User: How can a binder cover a small nonpolar patch while accommodating the acidic and basic side chains around it? That is the problem at a mostly helical site on a GAF domain-containing protein from the Cryptococcus gattii species complex.

Target: MGVANYSTVEPTSRLQSAPEFEIIKVLANKEFGPCNVTVLAWLPSRSVLKRIYTMHPDIFPIGAEHSLPDDHPLKREVVIGQKPLMSRNAEEVKAMFTAYEKSFQVGNTSVFNIPVIDNNGNTLGSFNLGTTAGRWNEATLQSMLRLASQEGVKAFVEWKARLGDTWEGTSTA

Starting minibinder: MKLSEEEKEFLREFLSPDDFDEALEAYENSSSSGLSFATFKARFGDDPELARAYFIRHILRLRRE

Predicted complex (target, then binder):
Amino acid sequence: MGVANYSTVEPTSRLQSAPEFEIIKVLANKEFGPCNVTVLAWLPSRSVLKRIYTMHPDIFPIGAEHSLPDDHPLKREVVIGQKPLMSRNAEEVKAMFTAYEKSFQVGNTSVFNIPVIDNNGNTLGSFNLGTTAGRWNEATLQSMLRLASQEGVKAFVEWKARLGDTWEGTSTA
Amino acid sequence: MKLSEEEKEFLREFLSPDDFDEALEAYENSSSSGLSFATFKARFGDDPELARAYFIRHILRLRRE
Repeated sequence: MGVANYSTVEPTSRLQSAPEFEIIKVLANKEFGPCNVTVLAWLPSRSVLKRIYTMHPDIFPIGAEHSLPDDHPLKREVVIGQKPLMSRNAEEVKAMFTAYEKSFQVGNTSVFNIPVIDNNGNTLGSFNLGTTAGRWNEATLQSMLRLASQEGVKAFVEWKARLGDTWEGTSTA
Repeated sequence: MKLSEEEKEFLREFLSPDDFDEALEAYENSSSSGLSFATFKARFGDDPELARAYFIRHILRLRRE
């Protein structure tokens, strides 16, 4: 059982959150209880996940990019496999992610990574959802998948449209 | 159409200065397609955060129309 690892490129300056995902934050907190919402965009041309929205930019900087080796759980299970990655309690979070301290720092006790997949079967990105009030289970998962497939896809479409042809950008790290 | 001062203050909270200027221009130049924040408050009256979030999406869409 391996520990998930990946490289991260931090932004050189503070970037604004993607306002298109405020709907996701509000809906998730209403439906799943108090939770931390982070959005990672999949940038296929460079094989990275880029943080484009977070409720805690002082800890999870907007614009940070995570290069993914083939065996990384976020790439293998979420991006390629199009399956959720579920860490149901603090022990599973610690076992899954090398950077688990940041997740605990914002009060998460369970963390689910939910793929956002468009109608053509392409992975747009993922929602990193962390509860601050308890633990989630698989009963909550179906609601998370529904949010991702409906409002989540809409938010990504709007985000890409706002950025236009340069939506993937280029890392200068 | 014109944004109220309340709407401008709210949008500045969520939008960068450049995005705010674009949103203001698009909203004021919209013909019949722009919806006021009051419309979203009426739709989501028991959920002001949701009304604000959907208004933001509406405003951002107008600059593309």

Expert: All structures and binding effects here are computed, not measured. The binder's fourth helix lays Leu50, Ala53 and Tyr54 across the target's nonpolar Ile23, Val26 and Leu27. Around them, binder Arg57 pairs with target Glu151, binder Arg61 and Arg64 with target Glu158, and binder Asp19 and Asp47 with target Arg162 and Lys30, respectively.

User: Were the binder to carry Asp19→Ser/Tyr54→Arg, how would it fare?

Expert: Likely far worse than the start, with no reliable bound arrangement. Binder Asp19's salt bridge goes, as does the ring that covers target Ile23 and hydrogen-bonds through its hydroxyl to target Glu151. A charge beside that isoleucine may be costly, but either substitution could be responsible.

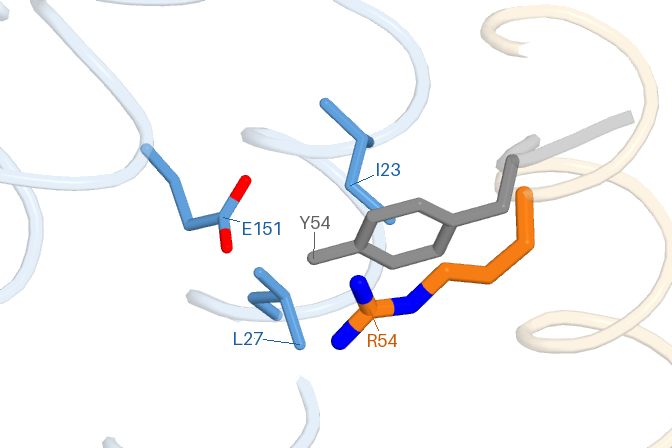
Tyr54→Arg, with the old side chain gray, the new one orange, and target Ile23, Leu27 and Glu151 blue. The close-ups each come from a single predicted structure, whose polar contacts are dashed; only those that persist from model to model count as bonds in the text.

User: Is binding diminished in the Phe14→Arg/Ala53→Glu/Tyr54→Asn variant?

Expert: Yes, predicted binding falls sharply, and the binder's placement becomes uncertain. The original residues lie against target Glu22 and Ile23. Making all three charged or polar plausibly spoils that packing.

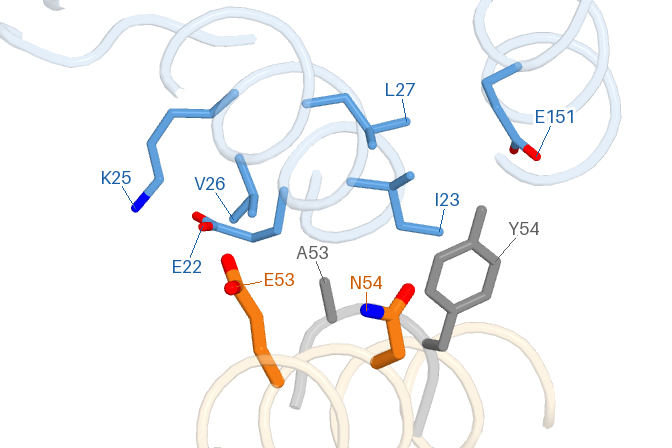
Tyr54→Asn/Ala53→Glu, overlaid on the earlier pose near target Glu22, Ile23 and Val26.

User: Does Ile56→Leu favour binding or disfavour it?

Expert: The prediction favours it, making this the running best. Isoleucine only grazes target Pro19, whereas leucine, branching farther from the backbone, rests against target Glu22 and may fit better. Binder Ala53 also moves from target Glu22 to Val26, which binder Leu50 leaves.

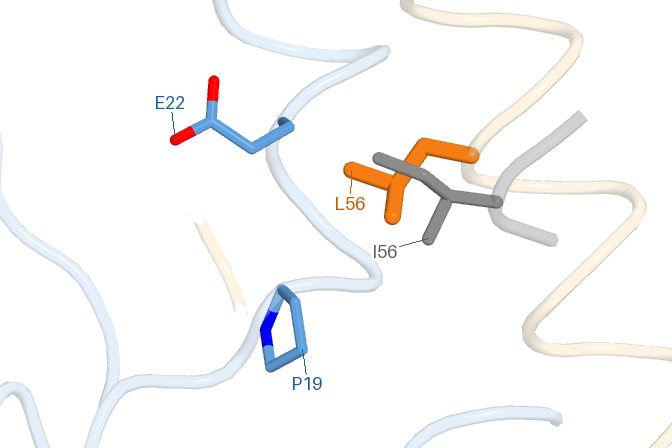
Ile56→Leu beside target Pro19 and Glu22.

User: Report the expected outcome of Glu49→Asp/Arg57→Tyr.

Expert: Binding is likely impaired relative to the running best. Either acid at binder position 49 touches target Val26. The tyrosine meets target Glu158 but gives up arginine's contact with target Ile23 and salt bridge to Glu151, probably the greater cost.

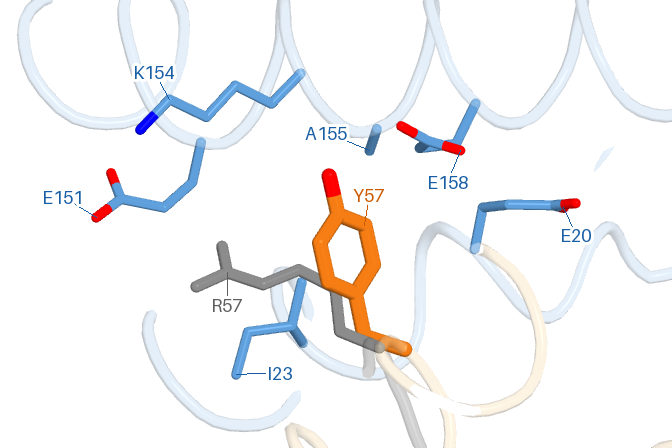
Arg57→Tyr among target Ile23, Glu151, Lys154 and Glu158.

User: How would a binder carrying Ser16→Asp/Asp46→Gly/Arg64→Asn fare?

Expert: Likely better, so all three are carried forward. Binder Asp16 forms a salt bridge with target Arg14, where serine hardly reaches the target. Binder Asn64 trades a salt bridge to target Glu158 for hydrogen bonds to that residue's side chain and backbone. Either could explain the gain; binder position 46 makes no lasting contact.

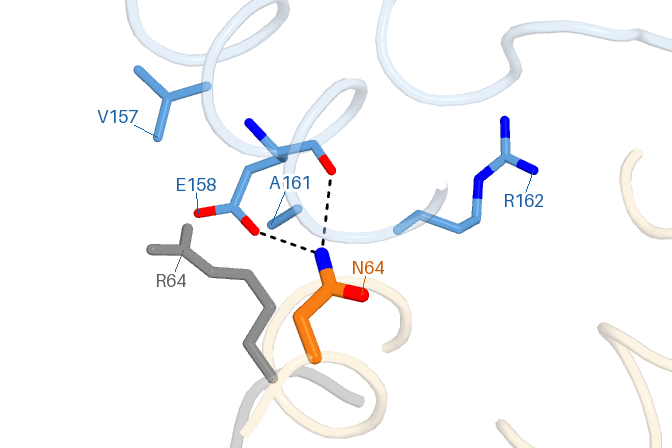
Arg64→Asn beside target Glu158, Ala161 and Arg162.

User: Does Ser4→Thr diminish binding?

Expert: No, predicted binding is about the same, and the running best stands. Neither small hydroxyl side chain engages the target from this loop.

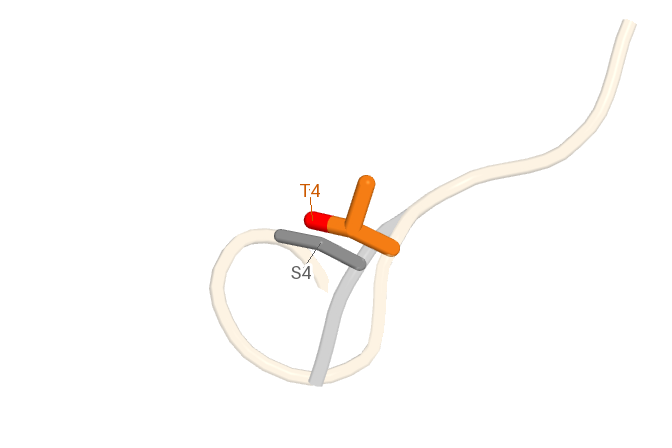
Ser4→Thr, with no target residue near enough to draw.

User: Is Arg57→Lys/Arg61→Asn/Arg63→Glu favourable or unfavourable?

Expert: Strongly unfavourable in the prediction, leaving no dependable complex. Binder Arg57 and Arg61 pair with target Glu151 and Glu158, while binder Arg63 leans on target Arg162. Lysine keeps one positive charge, but the helix presumably complements the target's acids much less well.

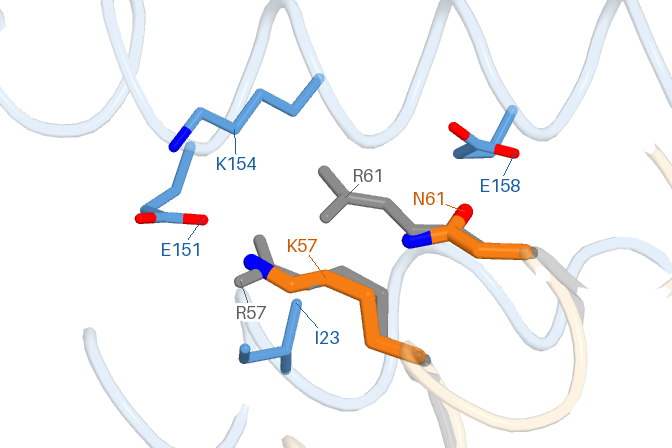
Arg57→Lys/Arg61→Asn, overlaid on the earlier pose near target Glu151, Lys154 and Glu158.

User: What outcome is expected from Leu35→Met?

Expert: Binding is likely comparable, and the substitution is not kept. Neither loop side chain holds onto the target. Binder Asp47 and Leu50 gain packing against target Lys30 and Leu27, respectively, without evident benefit.

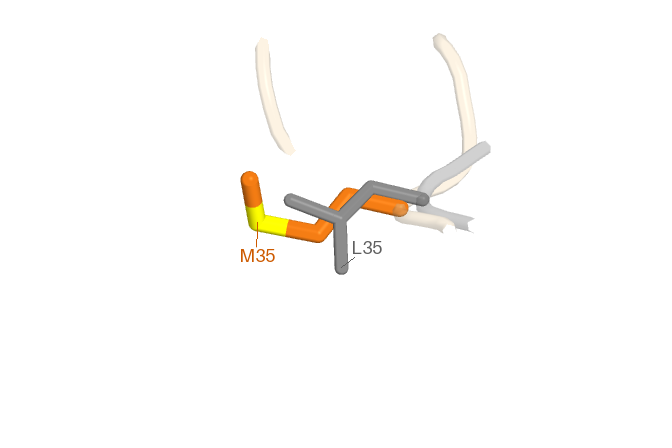
Leu35→Met, with no target residue within drawing range.

User: Were the binder to carry Asp16→Gln/Asp47→Lys/Arg57→His/Arg61→Tyr, how would it compare?

Expert: Likely far worse, with no trustworthy placement. The replaced residues form salt bridges to target Arg14, Lys30, Glu151 and Glu158, in that order. This step largely neutralises three charges and reverses the one facing target Lys30, probably undoing the electrostatic match.

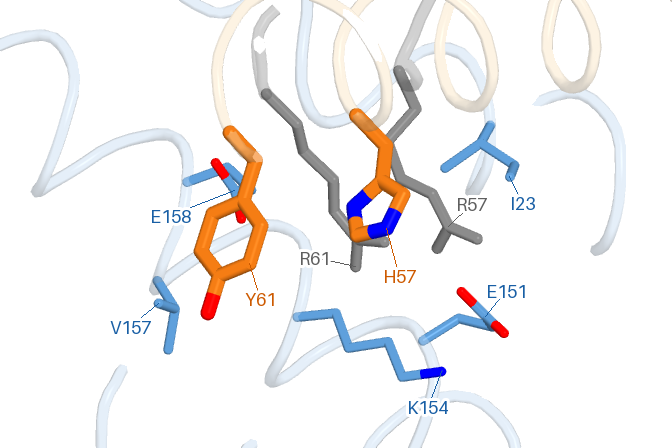
Arg57→His/Arg61→Tyr, overlaid on the earlier pose near target Ile23, Glu151 and Glu158.

User: Is binding diminished with Arg12→Tyr/Asp16→Pro/Leu50→Val/Arg63→Glu?

Expert: Yes, greatly, according to the prediction, and no clear binding mode remains. Proline cannot keep the salt bridge to target Arg14, and the shorter valine may miss target Lys30. The arginine lying against target Arg162 also goes, while binder Arg12 has no regular partner to lose. These effects cannot be separated.

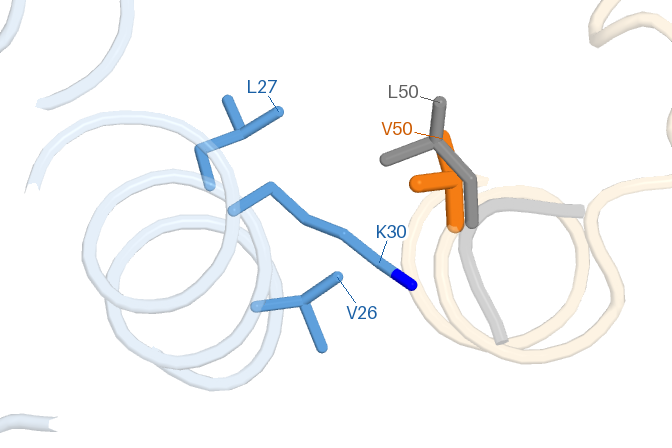
Leu50→Val near target Val26, Leu27 and Lys30.

User: Does Glu9→Ala/Ala42→Glu favour binding or disfavour it?

Expert: It favours modelled binding and becomes the running best. These positions, in the binder's first and third helices, have no stable target contact before or after. Binder Asp47 adds packing against target Lys30, but the contacts offer no direct explanation.

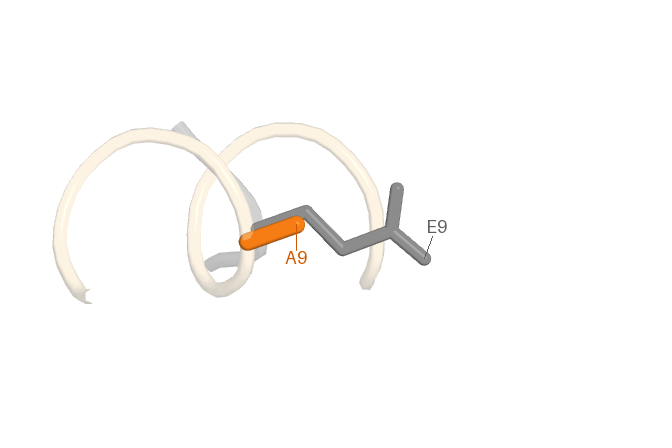
Glu9→Ala, with no target residue close enough to show.

User: Report the expected outcome of Tyr54→Leu/Ile59→Val.

Expert: Likely impaired, so the pair is dropped. Leucine still meets target Ile23, and binder position 59 stays out of the interface. However, the binder shifts: its Glu49 and Leu50 lose target Lys30, and its Arg57 leaves target Ile23. Neither substitution can be singled out.

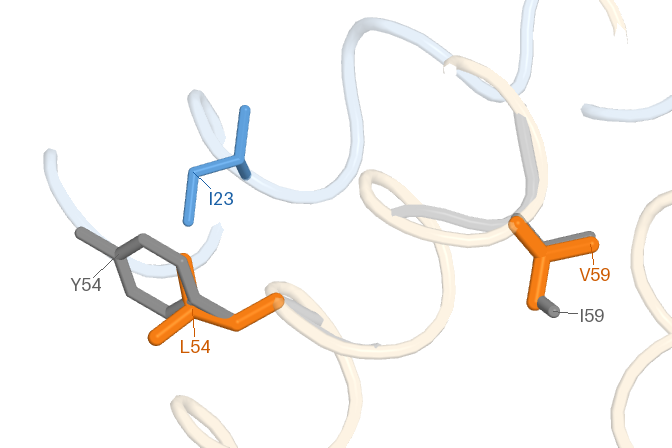
Tyr54→Leu/Ile59→Val with target Ile23, the old binder overlaid on the new pose.

User: How would the binder fare with Glu49→Tyr/Leu60→Lys?

Expert: Likely far worse, without a credible docked structure. Binder Glu49 pairs with target Lys30, which tyrosine cannot do by charge, and binder Leu60 covers target Pro19 and Glu20. Losing that pairing or placing a charge over the proline may be to blame.

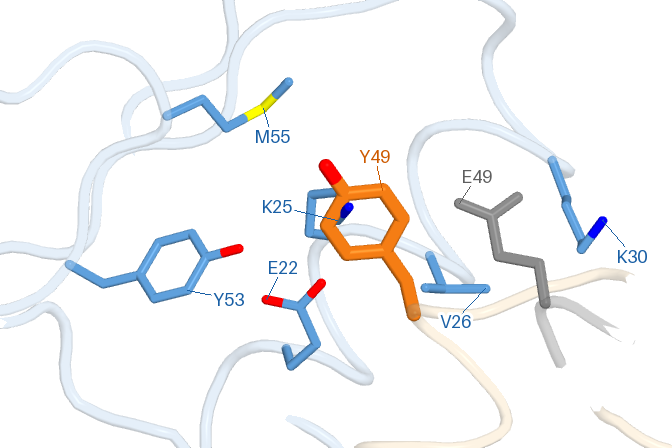
Glu49→Tyr, overlaid on the earlier pose near target Lys25, Val26 and Lys30.

User: Is binding diminished in the Ser32→Lys/Ser33→Arg/Gly34→Ala/Tyr54→Leu variant?

Expert: No, it is predicted to be enhanced, and all four are kept. Leucine takes over tyrosine's packing against target Ile23, while the loop residues form no persistent target contacts. The same contacts disappear as with Tyr54→Leu/Ile59→Val, so those losses cannot explain the opposite outcomes. The loop's added charge or altered flexibility might contribute.

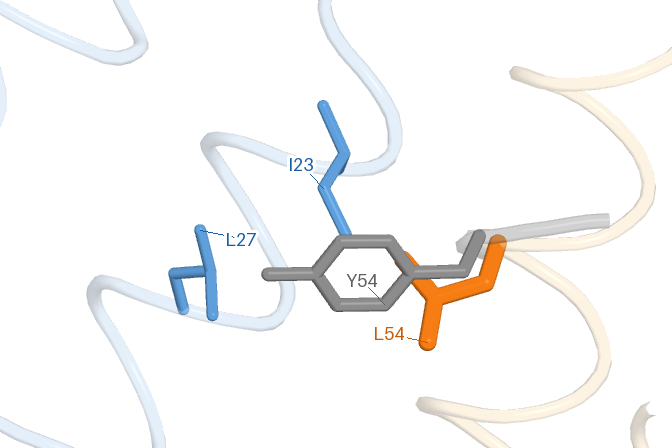
Tyr54→Leu beside target Ile23 and Leu27.

User: Does Leu15→Val help binding or hinder it?

Expert: It is predicted to hinder it, so leucine stays. Both side chains touch target Pro19 from a binder loop, but the shorter valine may cover the ring less fully.

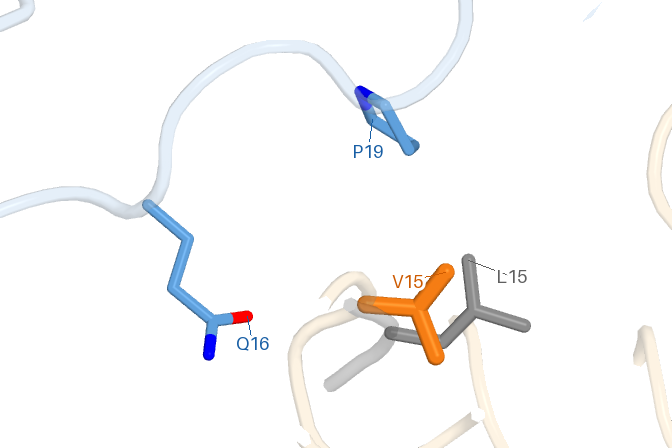
Leu15→Val beside target Gln16 and Pro19.

User: What is the expected outcome of Arg63→Tyr?

Expert: Binding is likely impaired. Tyrosine, like arginine, lies against target Arg162, whose backbone gains a hydrogen bond from binder Asn64. Yet binder Leu15 loses target Pro19, which may outweigh that gain.

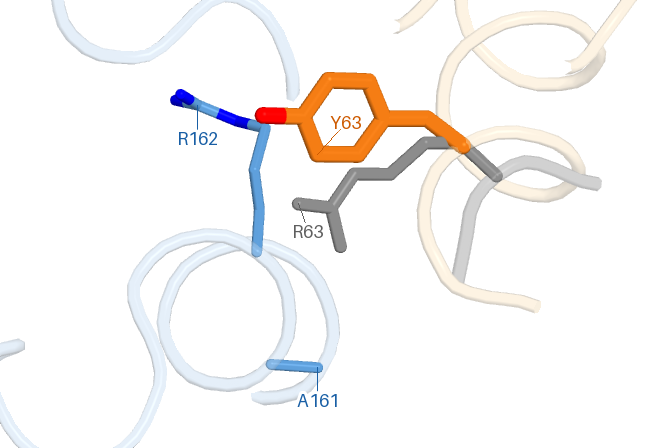
Arg63→Tyr beside target Ala161 and Arg162.

User: Were the binder to carry Asn64→Leu, how would it fare?

Expert: Likely worse than the running best. Leucine contacts target Glu158, Ala161 and Arg162 but cannot supply asparagine's hydrogen bond to the Glu158 backbone, suggesting that polarity matters here. Binder Glu13 also loses its backbone hydrogen bond to target Gln16, and binder Arg63 nears the like-charged target Arg162.

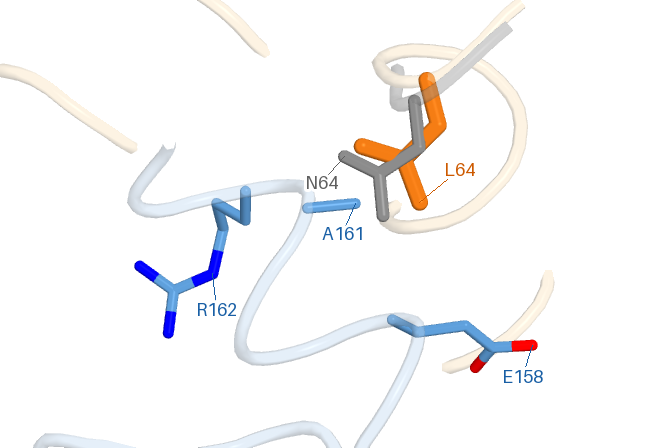
Asn64→Leu beside target Glu158, Ala161 and Arg162.

User: Is binding diminished with Phe14→Val/Glu49→Asp/Leu56→Phe?

Expert: Yes, the predicted loss is large. Binder position 14 moves from target Glu22 to Pro19, position 56 puts a bulkier group against target Glu22, and position 49 still only brushes target Val26. Binder Asn64 also loses target Ala161. Redistributing bulk may disturb the fit, though no single cause is isolated.

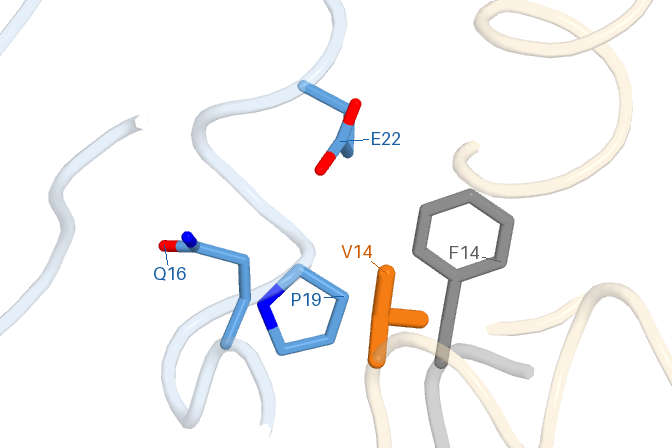
Phe14→Val near target Gln16, Pro19 and Glu22.

User: Which design is best overall?

Expert: The one combining Ile56→Leu, Ser16→Asp/Asp46→Gly/Arg64→Asn, Glu9→Ala/Ala42→Glu and Ser32→Lys/Ser33→Arg/Gly34→Ala/Tyr54→Leu. It is predicted to bind far better than the start, with a confidently modelled interface.

Its sequence: MKLSEEEKAFLREFLDPDDFDEALEAYENSSKRALSFATFKERFGGDPELARALFLRHILRLRNE

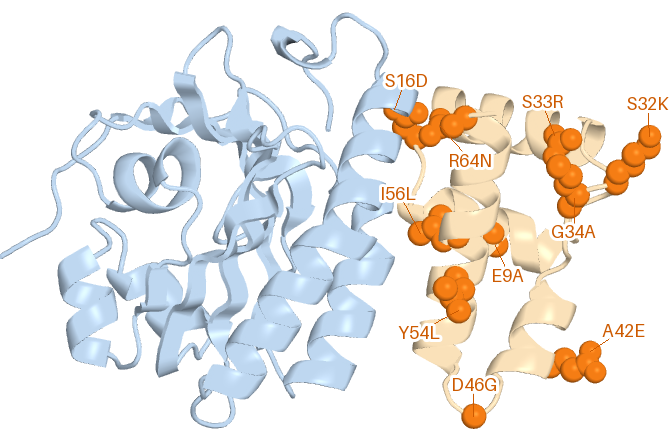
The whole final complex, target pale blue and binder pale orange, with side chains that differ from the start as orange spheres.

User: What does this target want from a binder?

Expert: The predictions favour a nonpolar centre: binder Leu50, Ala53 and Leu54 over target Ile23 and Val26, binder Phe14 and Leu56 against target Glu22, and binder Leu15 and Leu60 on target Pro19. Shape appears to matter, since single substitutions favour leucine over isoleucine at 56 and over valine at 15.

Around that centre, they favour matched charges: binder Arg57 and Arg61 for target Glu151 and Glu158, and binder Asp19 and Asp47 for target Arg162 and Lys30, although this evidence comes from combined substitutions. Near the binder's end, arginine is preferred to tyrosine at 63, and hydrogen-bonding asparagine to leucine at 64.

They disfavour combinations that bring charge into the nonpolar centre or strip away the surrounding salt bridges, as well as trading the hydrogen bond at binder position 64 for nonpolar contact.